Biochemist: The target is the HPt domain-containing protein from Candidatus Phycosocius bacilliformis: MMRLDITKPDLSTLKSTYLSSLAVDQDRITGLLSELTYGLAEPRTYKELHRIAHAQAGNAATFGFERLGDAARTINQRLNQAHELSAELEAEVIAWLGELQQICRSYR

The starting nanobody, numbered sequentially, is: QVQLVESGGGLVQAGDSLRLACAASGITIEFFQMGWFRQAPGKEREYIARILPDGSGAYYADSVKGRYTISRDNAKNTAYLQMNSLKPEDTANYYCAAQAGSNSDTSPSAYYYWGQGTQVTVSS

Predicted complex (target, then binder):
Amino acid sequence: MMRLDITKPDLSTLKSTYLSSLAVDQDRITGLLSELTYGLAEPRTYKELHRIAHAQAGNAATFGFERLGDAARTINQRLNQAHELSAELEAEVIAWLGELQQICRSYR
Amino acid sequence: QVQLVESGGGLVQAGDSLRLACAASGITIEFFQMGWFRQAPGKEREYIARILPDGSGAYYADSVKGRYTISRDNAKNTAYLQMNSLKPEDTANYYCAAQAGSNSDTSPSAYYYWGQGTQVTVSS
Repeated sequence: MMRLDITKPDLSTLKSTYLSSLAVDQDRITGLLSELTYGLAEPRTYKELHRIAHAQAGNAATFGFERLGDAARTINQRLNQAHELSAELEAEVIAWLGELQQICRSYR
Repeated sequence: QVQLVESGGGLVQAGDSLRLACAASGITIEFFQMGWFRQAPGKEREYIARILPDGSGAYYADSVKGRYTISRDNAKNTAYLQMNSLKPEDTANYYCAAQAGSNSDTSPSAYYYWGQGTQVTVSS
């Protein structure tokens, strides 16, 4: 189910740039969701998750996705401190990745 | 913010059926294992049922097996609990909950998102 879109008549140049950069990771986000959802995560899964969280912590709020950026910053900080996901963090990561995926599907 | 909102509870007579719904927002339940728990006054929260993210498997506590059916509609972001042949001992506050899709632990501590509950009262 799609999250309610941000309310605006047109995409800004900054939002279009962000969405294009997020789209580069679209397939990997879908794969991470599947791997985490079905218990198939491997060390490379967490390494790629960490890369995406780090990039989003730096970018999402700047382009008007403040709540997603806050989540990314929290996830990135916790990944810096842990050698594996706790079950609680894993649920938060899955929720966050699901929102990113919906954004990719909702915008061109 | 994640919200799970239960509905469909009420007062019914023994032998009746009820269908509970759990509408989710802030998460996409497609990526979560959904569960139902219940809690009667003065008792600990009891696991009832859980369903895998894609609906390929559903599991039940012995106390409700054969009488309850858990289901999900991922397109509507909603999980359901069909309760048949209700008994007075089924009287409780019923909670919807979500956990990571690969987790098989049925304790309440394994579930990270919870609804507020909906009351089901079964009179004799």

Structural biologist: All structures and binding outcomes here are computed, and none is measured.

Biochemist: What happens when the binder's threonine 28 goes to arginine and tyrosine 112 to isoleucine?

Structural biologist: The variant is predicted to bind far more weakly and has no reliable pose. Thr28 in CDR1 only grazes target Gln102, while Tyr112 in CDR3 rests on target Ala87, Glu88 and Ala91. Either the long, charged arginine or the lost ring could be responsible.

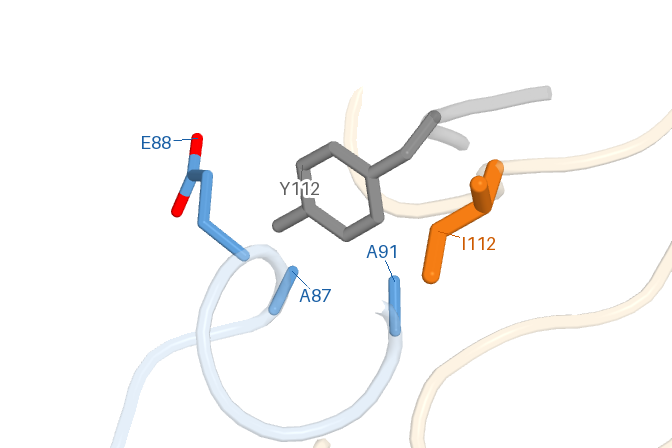
Tyrosine 112 to isoleucine near target Ala87, Glu88 and Ala91, with the old side chain gray, the new one orange and target residues blue. Throughout, dashed lines are the polar contacts of just the one model drawn; the text counts only contacts that most of the models share.

Biochemist: And tyrosine 113 to tryptophan?

Structural biologist: It comes out behind in the prediction. Tyr113 lies against target Ala91, but tryptophan finds no lasting contact and the binder shifts, suggesting that the larger ring fits poorly.

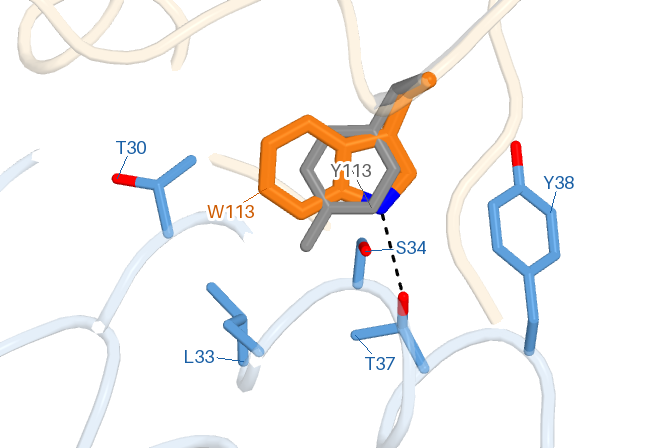
Tyrosine 113 to tryptophan, with the old binder overlaid on the new pose, showing target Leu33, Thr37 and Tyr38.

Biochemist: What about glycine 26 to lysine?

Structural biologist: Predicted binding is about the same. Neither residue engages the target steadily, though binder Tyr112 gains contact with target Glu92. The starting design remains the current lead.

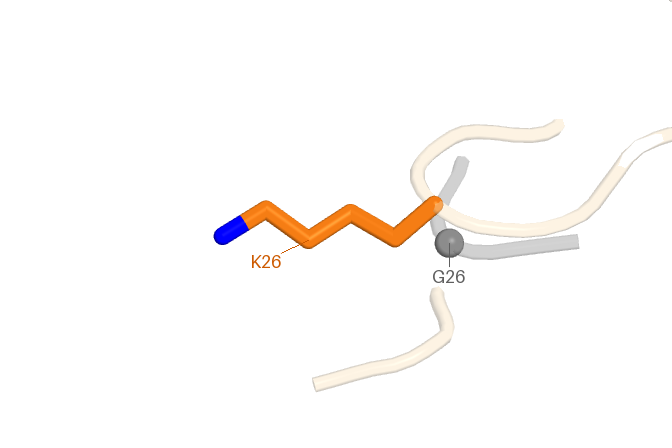
Glycine 26 to lysine, with no target residue close enough to draw.

Biochemist: Phenylalanine 32 to tryptophan, with glycine 101 to serine?

Structural biologist: That pair falls far behind in the prediction, with no dependable pose. Phe32 covers a hydrophobic patch of target helix, Ala91, Ile94 and Ala95, and Gly101 brushes target Thr37. Added bulk at either position might prevent a close fit.

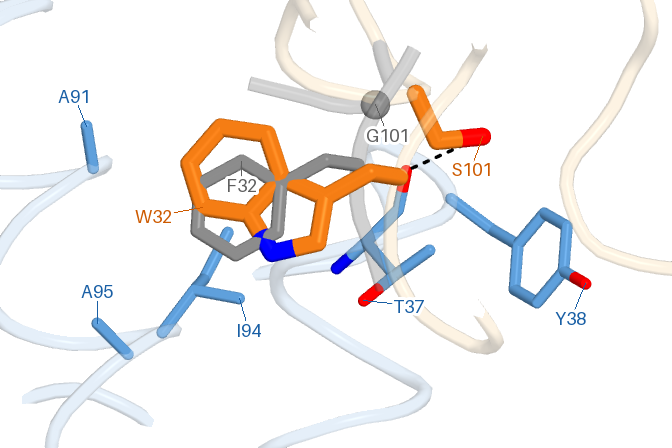
Phenylalanine 32 to tryptophan and glycine 101 to serine, near target Thr37, Ala91, Ile94 and Ala95.

Biochemist: How about glycine 26 to leucine and threonine 28 to valine?

Structural biologist: This design is predicted to bind more tightly and becomes the current lead. Leu26 reaches target Arg67, which glycine did not. Valine swaps threonine's hydroxyl for a methyl and settles against target Gly98 and Gln102. Binder Glu30 also gains a salt bridge to target Arg105. Extra nonpolar contact plausibly helps, but neither substitution can be credited alone.

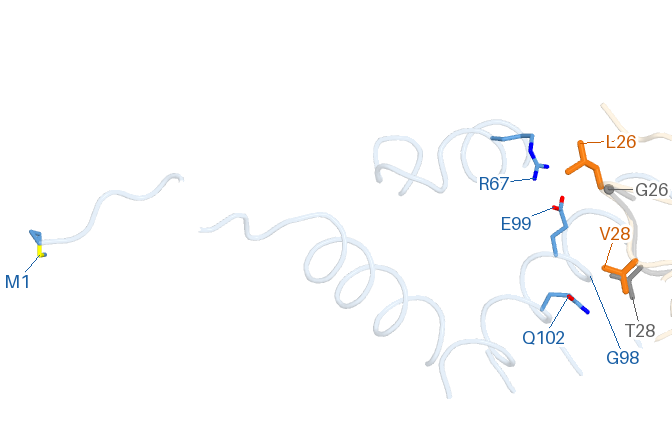
Glycine 26 to leucine and threonine 28 to valine, near target Arg67, Gly98 and Gln102.

Biochemist: On that design, what does alanine 100 to leucine do?

Structural biologist: Predicted binding is much weaker, and no convincing pose emerges. Ala100 in CDR3 sits against target Glu90, probably with too little room for a branched side chain.

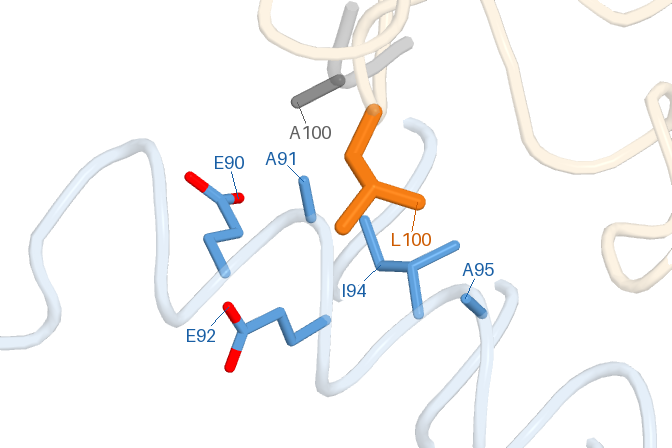
Alanine 100 to leucine, overlaid on the earlier pose, near target Glu90 and Ala91.

Biochemist: And serine 102 to methionine?

Structural biologist: It comes out ahead in the prediction, so Met102 joins the current lead. Serine touches target Tyr38 and makes a backbone-to-backbone hydrogen bond with target Thr37. Methionine keeps only the Tyr38 contact. Binder Ala100 gains target Ala91, while the Glu30 salt bridge disappears. A flexible, sulfur-containing chain suits an aromatic ring, which may outweigh the lost polar bonds.

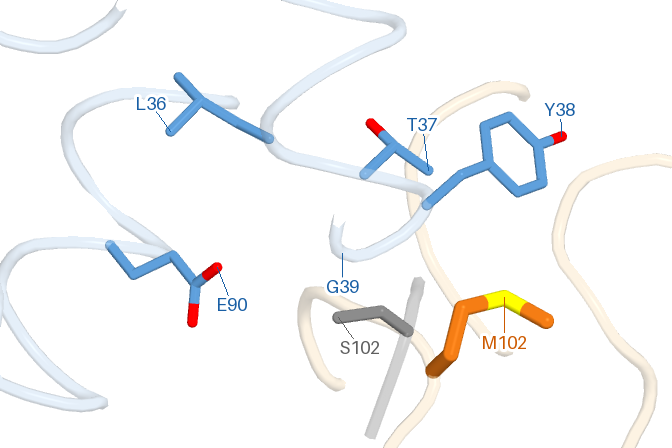
Serine 102 to methionine, near target Thr37 and Tyr38.

Biochemist: What about phenylalanine 32 to leucine?

Structural biologist: The variant is predicted to bind far more weakly, without a reliable pose. Leucine is still hydrophobic, so target Ala91, Ile94 and Ala95 seem to need the broad, flat ring as well.

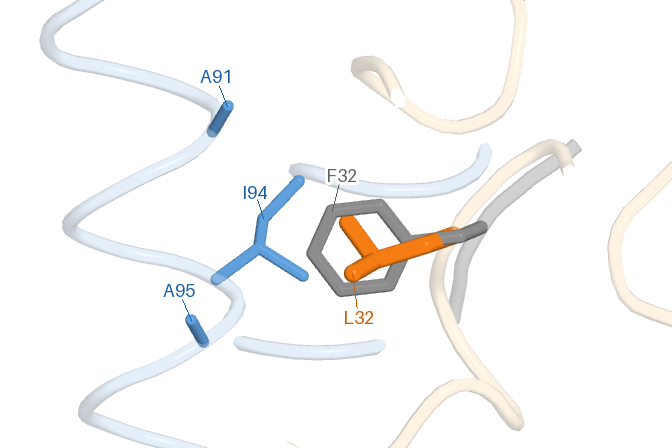
Phenylalanine 32 to leucine, near target Ala91, Ile94 and Ala95.

Biochemist: Then phenylalanine 32 to tyrosine, with alanine 100 to aspartate?

Structural biologist: Together they come out far behind in the prediction, and the binder cannot be placed with confidence. Tyrosine brings a hydroxyl to that nonpolar patch. Aspartate puts a negative charge where alanine meets target Glu90 and Ala91, inviting repulsion from the glutamate. The trial cannot separate these possibilities.

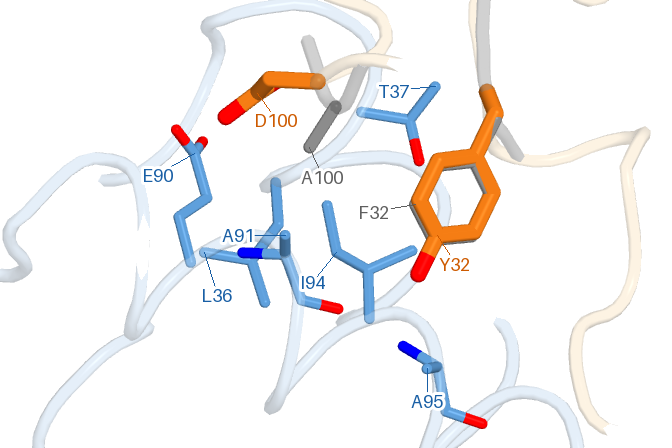
Phenylalanine 32 to tyrosine and alanine 100 to aspartate, overlaid on the earlier pose, near target Glu90, Ala91 and Ile94.

Biochemist: Phenylalanine 31 to tryptophan and proline 53 to tryptophan?

Structural biologist: Much weaker binding is predicted, again with no settled pose. Phe31 nestles among target Leu33, Ile94, Gly98 and Gln101, and Pro53 in CDR2 rests on target Thr37. Either tryptophan could overcrowd its site.

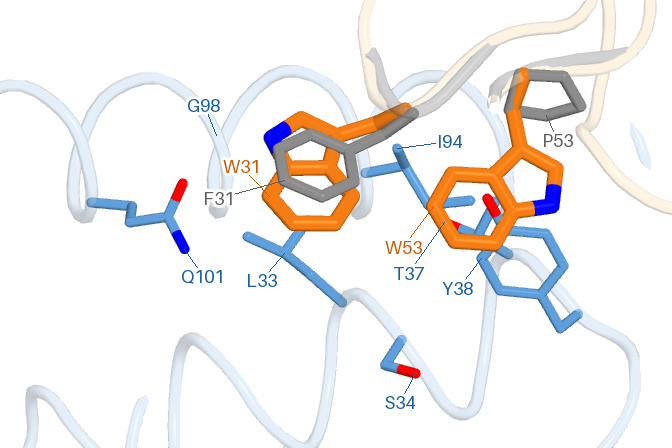
Phenylalanine 31 and proline 53 each to tryptophan, overlaid on the earlier pose, near target Leu33, Thr37 and Ile94.

Biochemist: How does leucine 26 to lysine fare?

Structural biologist: The prediction is essentially level, and the current lead keeps leucine. Lysine also lies against target Arg67, despite their like charges, while binder Ile27 loses contact with target Ala95. Since lysine also matched glycine earlier, this position appears tolerant.

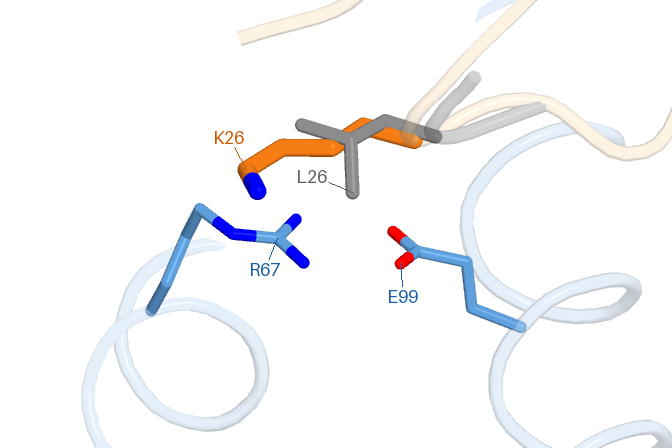
Leucine 26 to lysine, near target Arg67 and Glu99.

Biochemist: And methionine 102 to asparagine?

Structural biologist: It is predicted to bind more weakly. Asparagine restores the backbone hydrogen bond to target Thr37 and touches target Gly39, but gives up Tyr38. Both polar residues tried here make that bond and trail methionine, so nonpolar contact with the ring seems more valuable.

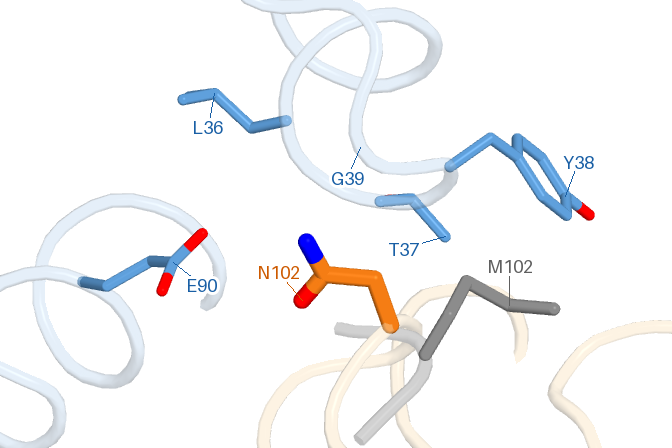
Methionine 102 to asparagine, near target Thr37, Tyr38 and Gly39.

Biochemist: What of phenylalanine 31 to tyrosine, with tyrosine 113 to phenylalanine?

Structural biologist: Predicted binding hardly changes, so neither is carried forward. Tyr31 keeps target Leu33 and Gln101, hydrogen bonds to the latter, and trades Ile94 and Gly98 for Thr37. Phe113 rests on target Ala91 and Ala95, which tyrosine only skims in the current lead. Both may be neutral, or their effects may cancel.

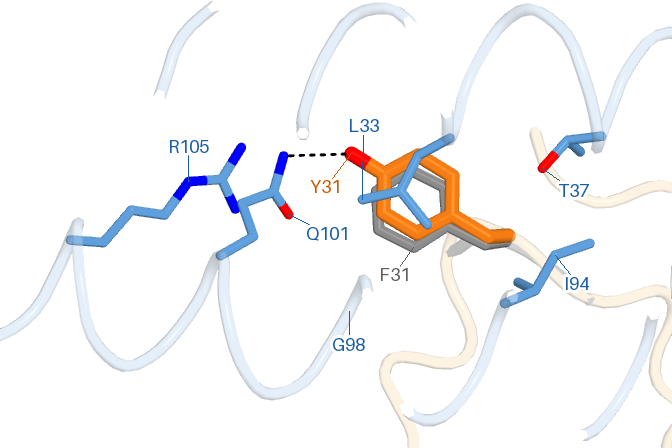
Phenylalanine 31 to tyrosine, near target Leu33, Thr37 and Gln101.

Biochemist: Phenylalanine 32 to serine, with aspartate 54 to glutamine?

Structural biologist: This one lands far behind in the prediction. Serine leaves target Ala91 and Ala95 and scarcely reaches Ile94, whereas binder Gln54 touches target Tyr38 as aspartate does. The binder shifts, with Val28 moving from target Gly98 and Gln102 to Leu97, and Ala100 losing target Ala91. Given the leucine result at 32, the missing ring is the likelier cause.

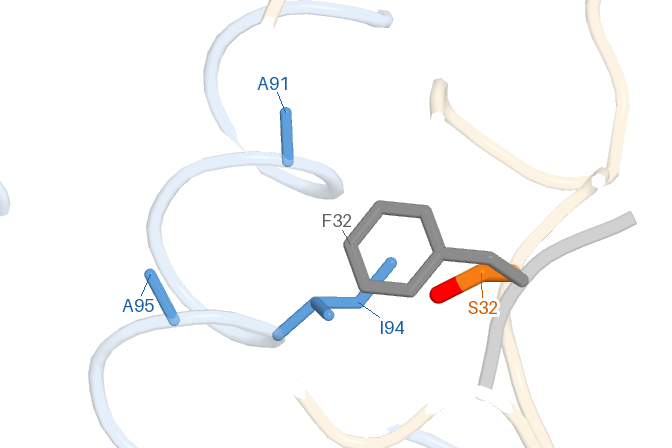
Phenylalanine 32 to serine, near target Ala91, Ile94 and Ala95.

Biochemist: What about valine 28 to arginine?

Structural biologist: It is predicted to bind far more weakly, with no credible pose. Valine fits against target Gly98 and Gln102, where a long, charged chain probably cannot. Arginine might therefore explain the first trial too, leaving the effect of Ile112 unknown.

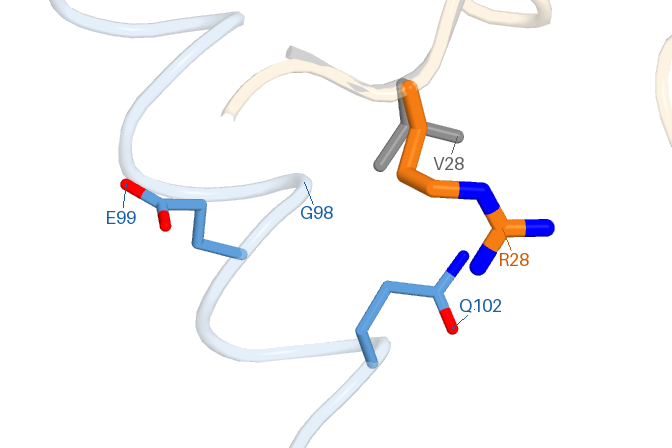
Valine 28 to arginine, overlaid on the earlier pose, near target Gly98, Glu99 and Gln102.

Biochemist: And isoleucine 27 to leucine?

Structural biologist: Leucine comes out ahead in the prediction and enters the current lead. Both isomers rest on target Ala95, so the contacts do not explain the gain.

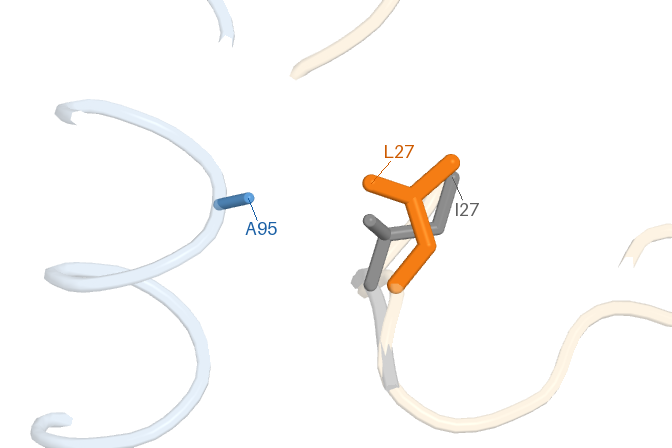
Isoleucine 27 to leucine, beside target Ala95.

Biochemist: Which design is best overall?

Structural biologist: The one carrying Leu26, Leu27, Val28 and Met102. It has a confidently modelled interface and is predicted to bind far more tightly than the start. Its sequence is: QVQLVESGGGLVQAGDSLRLACAASLLVIEFFQMGWFRQAPGKEREYIARILPDGSGAYYADSVKGRYTISRDNAKNTAYLQMNSLKPEDTANYYCAAQAGMNSDTSPSAYYYWGQGTQVTVSS

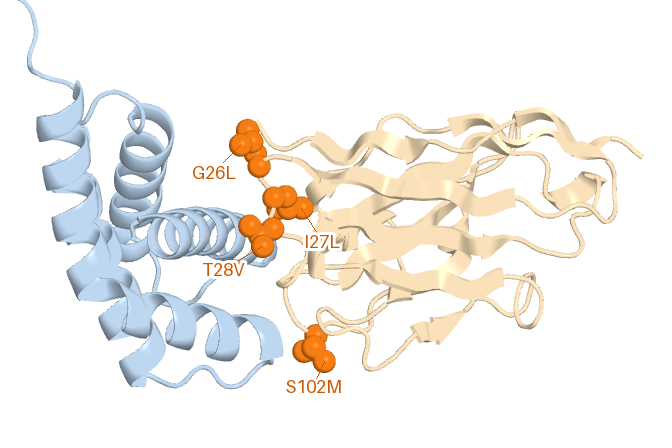
The final complex, with the target pale blue, the binder pale orange and the side chains that differ from the start as orange spheres.

Biochemist: So what does this target want from a binder?

Structural biologist: The predictions favor close nonpolar packing against its helices. In CDR1, that means Phe32 over target Ala91, Ile94 and Ala95, a similarly sized ring at 31 beside target Leu33 and Gln101, leucine at 27 on target Ala95, and a compact residue such as valine at 28 against target Gly98 and Gln102. Position 26 is more forgiving.

In CDR3, they favor a small residue at 100 and methionine at 102 against target Tyr38. Binder Tyr112 hydrogen bonds to target Glu88 and Glu92 in the final model, and Pro53 and Asp54 meet target Thr37 and Tyr38, though none of these is tested alone.

The predictions argue against replacing Phe32, and against arginine at 28, leucine at 100, small polar residues at 102 and tryptophan at 113. Aspartate at 100 and tryptophan at 31 or 53 are also suspect, but only on the evidence of paired substitutions.